# Mutating an antibody Fv against a Streptomyces ANTAR domain-containing protein

The target is an ANTAR domain-containing protein from Streptomyces.

Target sequence: MRYAPAHQVTPPHEEQRLLRTALSAGDAALLEEVVELRARNEQLGQALASRAEIDQARGMLMALAPCSSDRAWELLVDVSQHCNIKLRDVAAALVATTEDQMLPQPIGRELRQALRHFQATGRG

Starting Fv, numbered sequentially along each chain: VH: QVQLVQSGAEMKKPGASVKVSCKASGYTFTKHSIHWVRQAPGQGLEWMGWINPKNGDTNYAQKFQDWVTMTRDTSINTAYMELRLRSDDTAVYYCARAFNYIFVLYDSDWGQGTLVTVSS VL: DIQMTQSPSFLSASVGDRVTITCRASQGVLKMLAWYQQKPGKAPKLLIYAASKLQRGVPSRFGGSGSGTEFTLTISSLQPEDFATYYCQQVLDEPRTFGPGTKVEIK

Predicted starting complex, target first:
């Protein structure tokens, strides 16, 4: 089985243009695979960056409560669900407060409410 | 050096409105919320609400929801609190700049206060 | 609303005394509590945030502790400039309620 090497980054539209000029079926199939793999690599890169912000927000919540990493995750998910805002956007807003950005009102309100419920169930 | 300078004392009758100003200096006005807190003579402190100067969003204590309006003018770094007055609204009104510590706001810098006296 | 109480409401103390003021919340507020000092005719001054963190420019004789529903402010060696009224404030939930205050006077 062949190992796929690390890919050079070529803009996907340029790769599609190369596909249109290639007449070999084998060359065209390889170029199509490169275009797909680069698109997936960009998607994975965006997901990884998004994951990093989520983990940063979890760490901040772990310090705030304090609580375990799993409990911080539950708080984030709870805020995301009650705000109807994507988890990554909630996390980004929380992390942005370290750079003198104020927390958006819906996220702030739901975070306070989630922390109140956390207190009622977790501390007696 | 952070400084909040408030407008002068006011004397009003019940049913009138008062608009207290709070001029900020020494920091980026749009990066910190402004909170309003009042203190009736001889009494404790009562939180009224906050304004986000960047976008104008407000949040009021339920007690004041139908009575207070908070605004700001970013061109002159000034926050305003307007209150439709009742006979029991005599108090010193403070503005305060908040800072954020792990998603939580704390009022680190306060204006000198504005005495509003309501007399019939 | 989260109700805040303070004890004592009034205390008389001498310069050099260790002073302890207690603040209680009607429900848990984690460490989301502030302490303020207010002198007559003056605005409140933030002393402690996040239950135990000392604000810039506040002398190290001031300290805060606690979490959940019970908090303390301690002045390790009272100075003449420390005679004032002290307020706690919970900042977990809105309205952000203050305690009724503790007045510290010269004995």
């Amino acid at each position: 089985m062949r190992y796929a090497p690390a890919h050079q980054v070529t803009p996907p539209h340029e790769e599609q243009r190369l596909l249109r000029t290639a007449l070999s079926a084998g060359d065209a199939a390889l170029l199509e695979e490169v275009v797909e793999l680069r698109a997936r690599n960009e998607q994975l890169g965006q997901a990884l960056a998004s994951r990093a912000e989520i983990d940063q927000a979890r760490g901040m919540l772990m310090a705030l409560a304090p609580c375990s990493s799993d409990r911080a995750w539950e708080l984030l998910v709870d805020v995301s669900q009650h705000c109807n805002i994507k988890l990554r956007d909630v996390a980004a807003a929380l992390v942005a407060t370290t750079e003198d950005q104020m927390l958006p009102q819906p996220i702030g309100r739901e975070l306070r409410q989630a922390l109140r419920h956390f207190q009622a169930t977790g501390r007696g | 050096q952070v400084q909040l300078v408030q407008s002068g004392a006011e004397m009003k009758k019940p049913g009138a409105s008062v608009k207290v100003s709070c001029k900020a200096s020494g920091y980026t006005f749009t990066k910190h919320s402004i909170h309003w807190v009042r203190q009736a003579p001889g009494q404790g402190l009562e939180w009224m609400g906050w304004i986000n100067p960047k976008n104008g969003d407000t949040n009021y204590a339920q007690k004041f929801q139908d009575w207070v309006t908070m605004t700001r003018d970013t061109s002159i770094n000034t926050a305003y609190m307007e209150l439709r007055l009742r006979s029991d609204d005599t108090a010193v009104y403070y503005c305060a700049r908040a800072f954020n510590y792990i998603f939580v706001l704390y009022d680190s810098d306060w204006g000198q206060g504005t005495l509003v006296t309501v007399s019939s | 609303d989260i109700q805040m109480t303070q004890s004592p409401s009034f205390l008389s103390a001498s310069v050099g005394d260790r002073v302890t003021i207690t603040c209680r919340a009607s429900q848990g507020v984690l460490k989301m509590l502030a302490w303020y000092q207010q002198k007559p005719g003056k605005a409140p001054k933030l002393l402690i945030y996040a239950a135990s963190k000392l604000q810039r420019g506040v002398p190290s004789r001031f300290g805060g502790s606690g979490s959940g529903t019970e908090f303390t402010l301690t002045i390790s060696s009272l100075q003449p400039e420390d005679f004032a009224t002290y307020y706690c404030q919970q900042v977990l939930d809105e309205p952000r309620t203050f305690g009724p205050g503790t007045k510290v006077e010269i004995k």

All structures and effects here come from comparing computed models, and none is measured.

## Heavy N52A and light L92Y

Heavy N52 rests against target M102, and light L92 against target L115 and R116. Given both mutations, the Fv is predicted to bind far worse than the starting design, which remains the baseline. The mutant has no reliably modelled position on the target. Alanine may give up useful contact, or tyrosine may be too bulky.

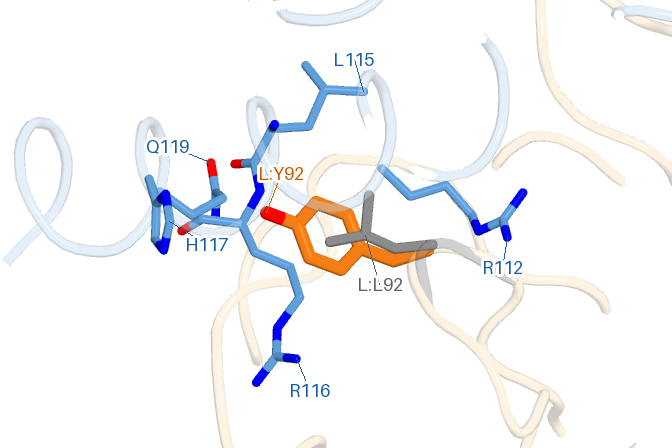
Light L92Y, laid onto the starting pose near target L115 and R116, with the old side chain gray, the new one orange and target residues blue. Here and below, any dashes link polar atoms that lie close in one sampled model; only those that persist from model to model count as bonds in the text.

## Heavy P53I and light G28L

Heavy P53 contacts target M102, while light G28 grazes target Q119. This mutant may well bind far less tightly, and the baseline stays. Its placement is uncertain. Proline and glycine both have unusual backbone preferences, so either replacement could distort a loop.

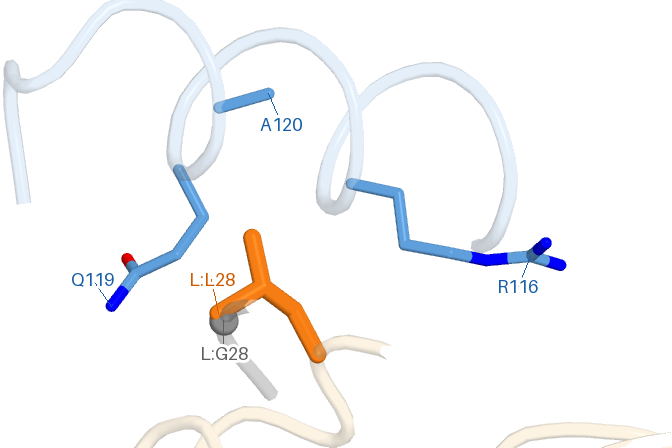
Light G28L near target R116, Q119 and A120.

## Heavy I102L and light E94Y

Heavy I102 lies against target M60 and L64, and light E94 forms a salt bridge with target R112. The resulting Fv is a tighter predicted binder and becomes the baseline.

Heavy L102 adds target A63 to its contacts, and light Y94 lies against R112 without the salt bridge. Heavy S33 now meets target M102, and heavy N100 hydrogen-bonds to the backbone of target Q101. Leucine may fit the nonpolar patch better, and an aromatic ring can pair well with arginine, but neither contribution is isolated.

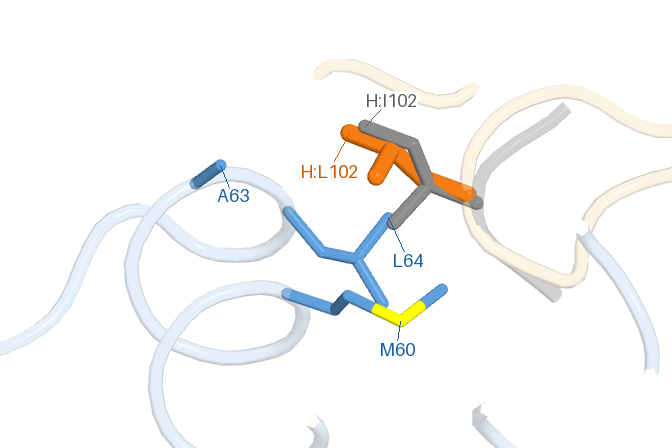
Heavy I102L beside target M60, A63 and L64.

## Heavy L102F and light L30P

Heavy L102 covers target M60, A63 and L64, while light L30 covers target A65, L115 and Q119. According to the model, these mutations likely have little effect on binding, and the baseline is kept.

Heavy F102 loses A63 but makes a backbone hydrogen bond to target T97, and light P30 loses L115. Neighbors also trade contacts: heavy Y101 gains target L64, for example, as light M32 loses it. Gains and losses seem to cancel.

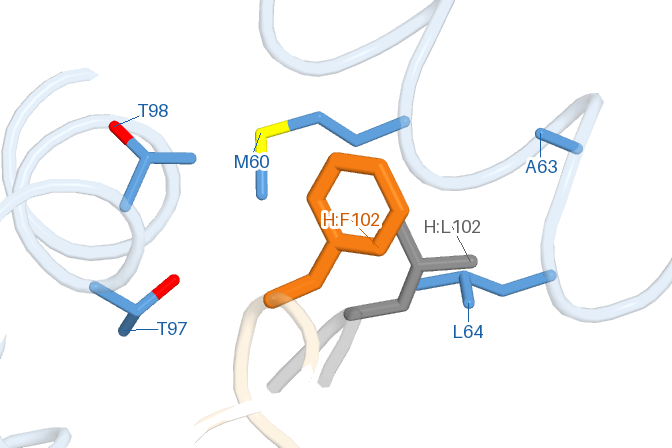
Heavy L102F near target M60, L64 and T97.

## Heavy N52E/T58Q

Heavy N52 touches target M102, and the backbone of heavy T58 hydrogen-bonds to target Q105. With these mutations the Fv will likely bind about the same, so neither is retained. Both contacts survive, although heavy N100 loses its bond to target Q101. A backbone bond plausibly depends little on the side chain.

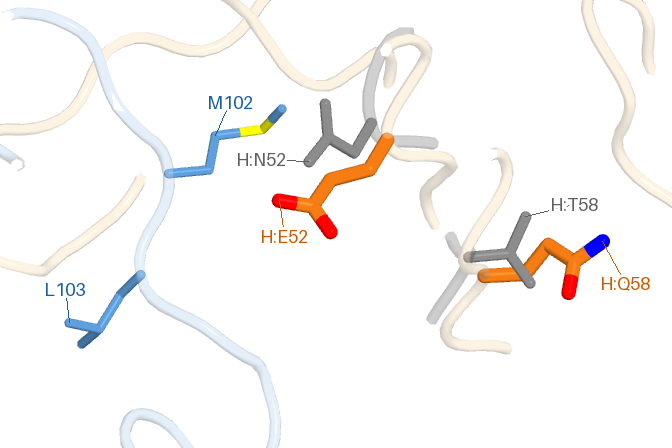
Heavy N52E/T58Q with target M102 and L103.

## Heavy S33N and light D93R

Heavy S33 meets target M102, and light D93 forms a salt bridge with target R116. The mutant is expected to bind far less tightly and is set aside. No dependable complex emerges. Placing arginine opposite arginine probably turns attraction into repulsion, though the larger asparagine could also crowd M102.

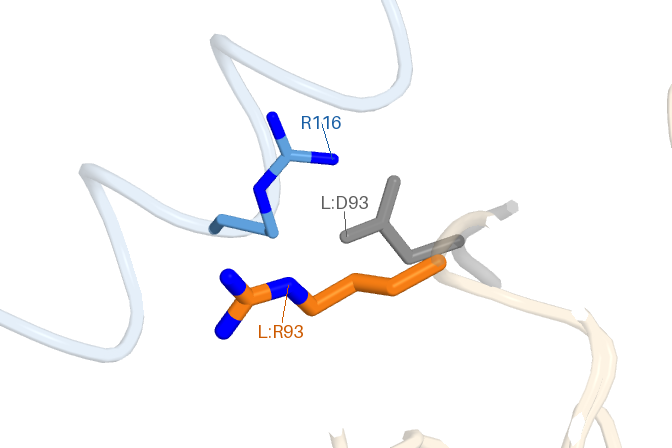
Light D93R beside target R116.

## Heavy D57N and light Y94N

Heavy D57 only brushes target Q105, whereas light Y94 leans on target R112. This pair yields a much looser predicted binder, and the baseline stands.

Heavy N57 still just brushes Q105, light N94 scarcely reaches R112, and heavy W50 loses Q105. Asparagine may be too short to cover the arginine, although the charge removed at heavy 57 could matter too.

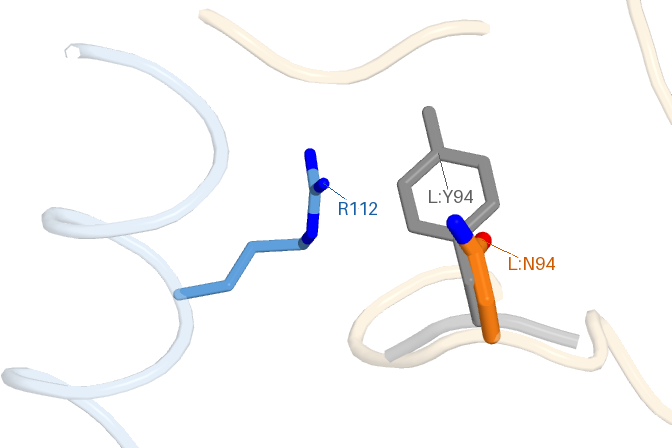
Light Y94N beside target R112.

## Heavy L102I and light L92W

Heavy L102 contacts target M60, A63 and L64, and light L92 contacts target L115. The model indicates that these mutations likely diminish binding, so they are dropped.

Light W92 spreads across target R112, L115 and R116, but heavy I102 keeps only L64. Light L30 loses target A65, and light D93 no longer nestles against R116. The large ring may gain its contacts at its neighbors' expense.

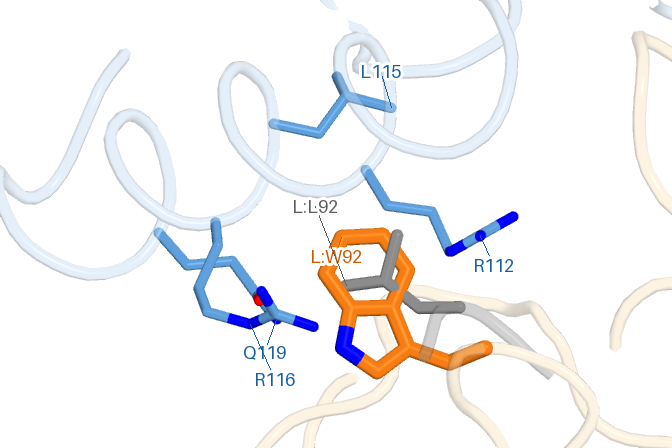
Light L92W among target R112, L115, R116 and Q119.

## Heavy K31R and light G28S

Heavy K31 lies against target D100, and light G28 skims target Q119. So mutated, the Fv will likely bind no differently, leaving the baseline unchanged. Heavy R31 keeps D100, as might be expected when charge is conserved. Light S28 makes no persistent contact, and light L30 loses target A65 at little apparent cost.

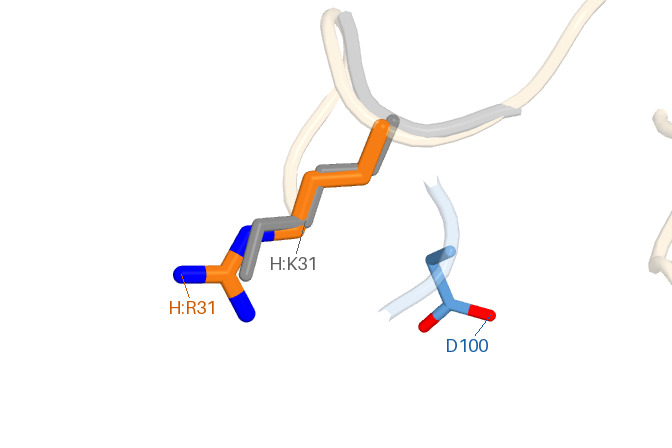
Heavy K31R beside target D100.

## Heavy F103N and light Y94T

Heavy F103 sits among target M60, L61, L64, L94, T97 and L111, while light Y94 touches target R112. This mutant may well bind far less tightly and is not kept. The model cannot place it reliably. A small amide is a poor filler for a hydrophobic pocket, and threonine may also fall short of R112.

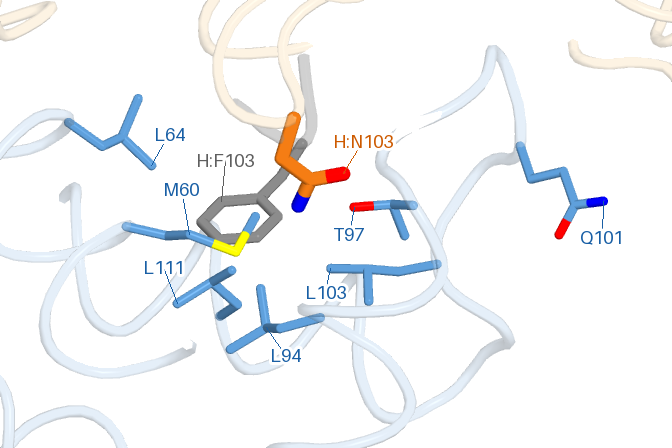
Heavy F103N among target M60, L64, L94, T97 and L111.

## Heavy F103Y and light Y94G

The same residues change: heavy F103 in the target's pocket and light Y94 against target R112. The result is a far looser predicted binder, so the baseline holds. The pose is again uncertain. Tyrosine could bury a hydroxyl without a partner, but glycine removes the side chain facing R112, so the pocket's tolerance for tyrosine is unresolved.

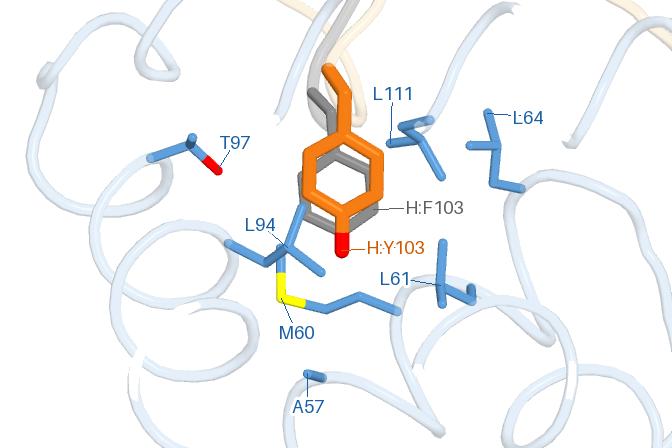
Heavy F103Y among target M60, L61, L64, L94 and L111.

## Heavy T58V and light Y94Q

Heavy T58 bonds through its backbone to target Q105, and light Y94 rests on target R112. In the model, these mutations likely leave binding about level, and neither is adopted.

Both contacts persist, although heavy S33 loses target M102 and heavy W50 loses Q105. Glutamine reaches R112 where asparagine hardly does, suggesting that length matters more than aromaticity at light 94.

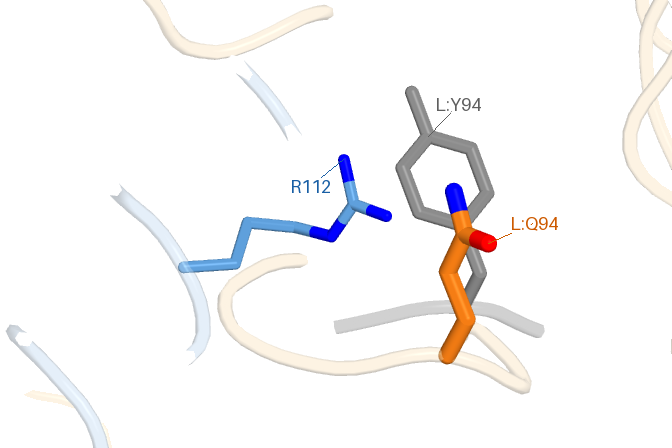
Light Y94Q beside target R112.

## Heavy N52F/L102I

Heavy N52 contacts target M102, and heavy L102 contacts target M60, A63 and L64. With both replaced, the Fv will likely bind much as before, and the baseline remains.

The new residues keep these contacts, and heavy L105 settles against M102. Isoleucine therefore seems acceptable at heavy 102, which casts suspicion on light L92W in the earlier pairing, unless heavy F52 compensates here.

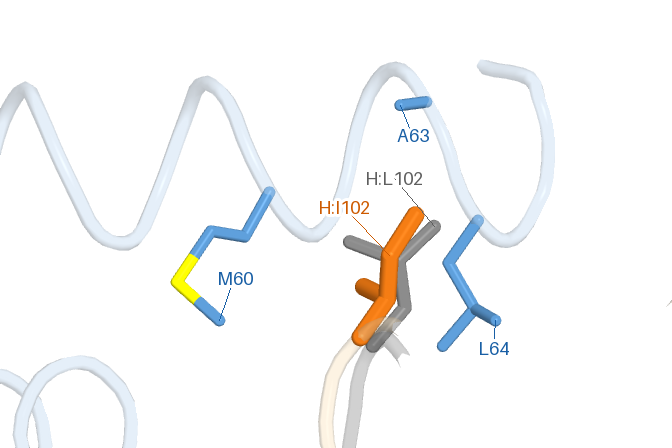
Heavy L102I beside target M60, A63 and L64.

## Heavy D57Y and light L30V

Heavy D57 grazes target Q105, and light L30 touches target A65, L115 and Q119. The mutant is predicted to bind less tightly and is discarded.

Heavy Y57 has no lasting contact and light V30 loses L115, while light K31 gains target P66. Light L30P also loses L115 without a net penalty, so the change at heavy 57 may contribute.

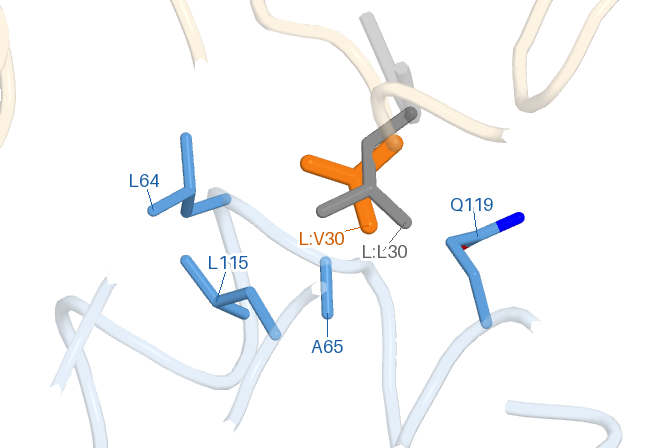
Light L30V near target A65, L115 and Q119.

## Heavy L105P and light K31R

Heavy L105 makes only a glancing contact with target M102, and light K31 has no stable partner. Together the mutations give a tighter predicted binder, which becomes the baseline. Neither new residue touches the target consistently, so contacts do not explain the gain. Proline might stiffen the heavy chain's third binding loop.

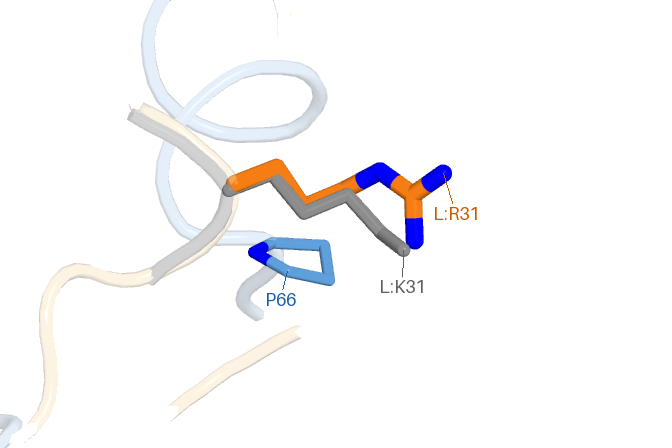
Light K31R near target P66.

## Heavy D57E/N100L

Heavy D57 just reaches target Q105, and heavy N100 hydrogen-bonds to the backbone of target Q101. By the model's account, these mutations likely enhance binding, and both are carried forward.

Heavy E57 lies against Q105 and hydrogen-bonds to it, probably thanks to its extra methylene, and heavy N59 also bonds to Q105. Heavy L100 exchanges its hydrogen bond for contact with target T97 and D100. Heavy F103 trades target M60 and L61 for L115, and the light V91 backbone bonds to target R112. Either mutation could drive the gain.

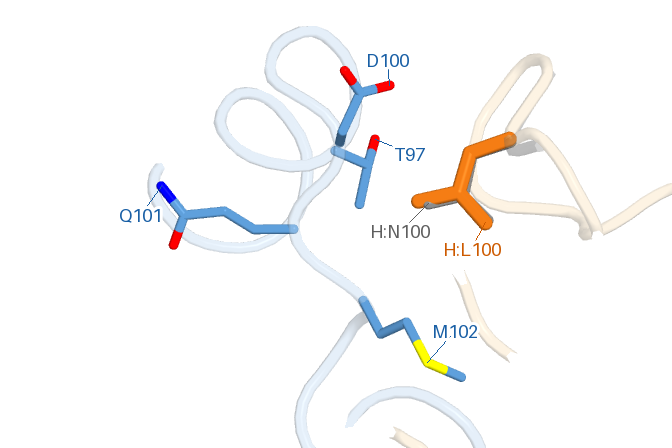
Heavy N100L near target T97, D100, Q101 and M102.

## What the target asks of a binder

The best design carries heavy D57E/N100L/I102L/L105P and light K31R/E94Y. It is predicted to bind far better than the start, with moderate confidence in the modelled interface.

Final sequence: VH: QVQLVQSGAEMKKPGASVKVSCKASGYTFTKHSIHWVRQAPGQGLEWMGWINPKNGETNYAQKFQDWVTMTRDTSINTAYMELRLRSDDTAVYYCARAFLYLFVPYDSDWGQGTLVTVSS VL: DIQMTQSPSFLSASVGDRVTITCRASQGVLRMLAWYQQKPGKAPKLLIYAASKLQRGVPSRFGGSGSGTEFTLTISSLQPEDFATYYCQQVLDYPRTFGPGTKVEIK

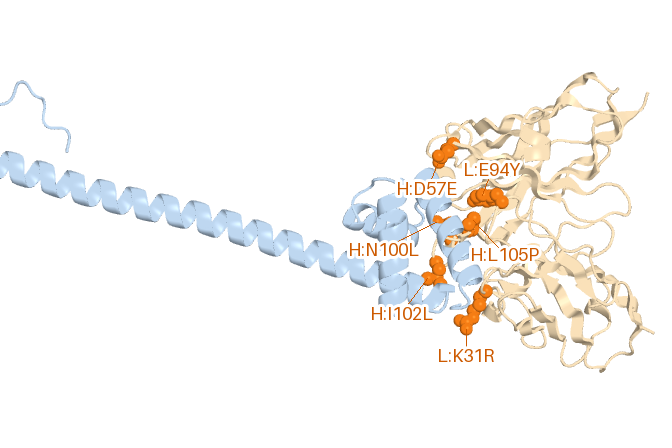
The final complex, with the target pale blue, the Fv pale orange and mutated side chains as orange spheres.

The predictions favor a hydrophobic center: heavy F103 among target L64, L94, L111 and L115, with leucine or a similar nonpolar residue at heavy 102 against target M60, A63 and L64. On one flank, they favor heavy E57 bonding to target Q105 and heavy L100 against target T97 and D100. On the other, they favor acidic light D93 at target R116, leucine at light 92, and a long side chain such as tyrosine or glutamine at light 94 along target R112.

Heavy 31, 52 and 58 appear more permissive. The modelled losses argue against polar groups at heavy 103, positive charge at light 93, large rings at light 92, short residues at light 94, and combining heavy P53I with light G28L. Each of these warnings rests on paired mutations, so none is established for a single residue.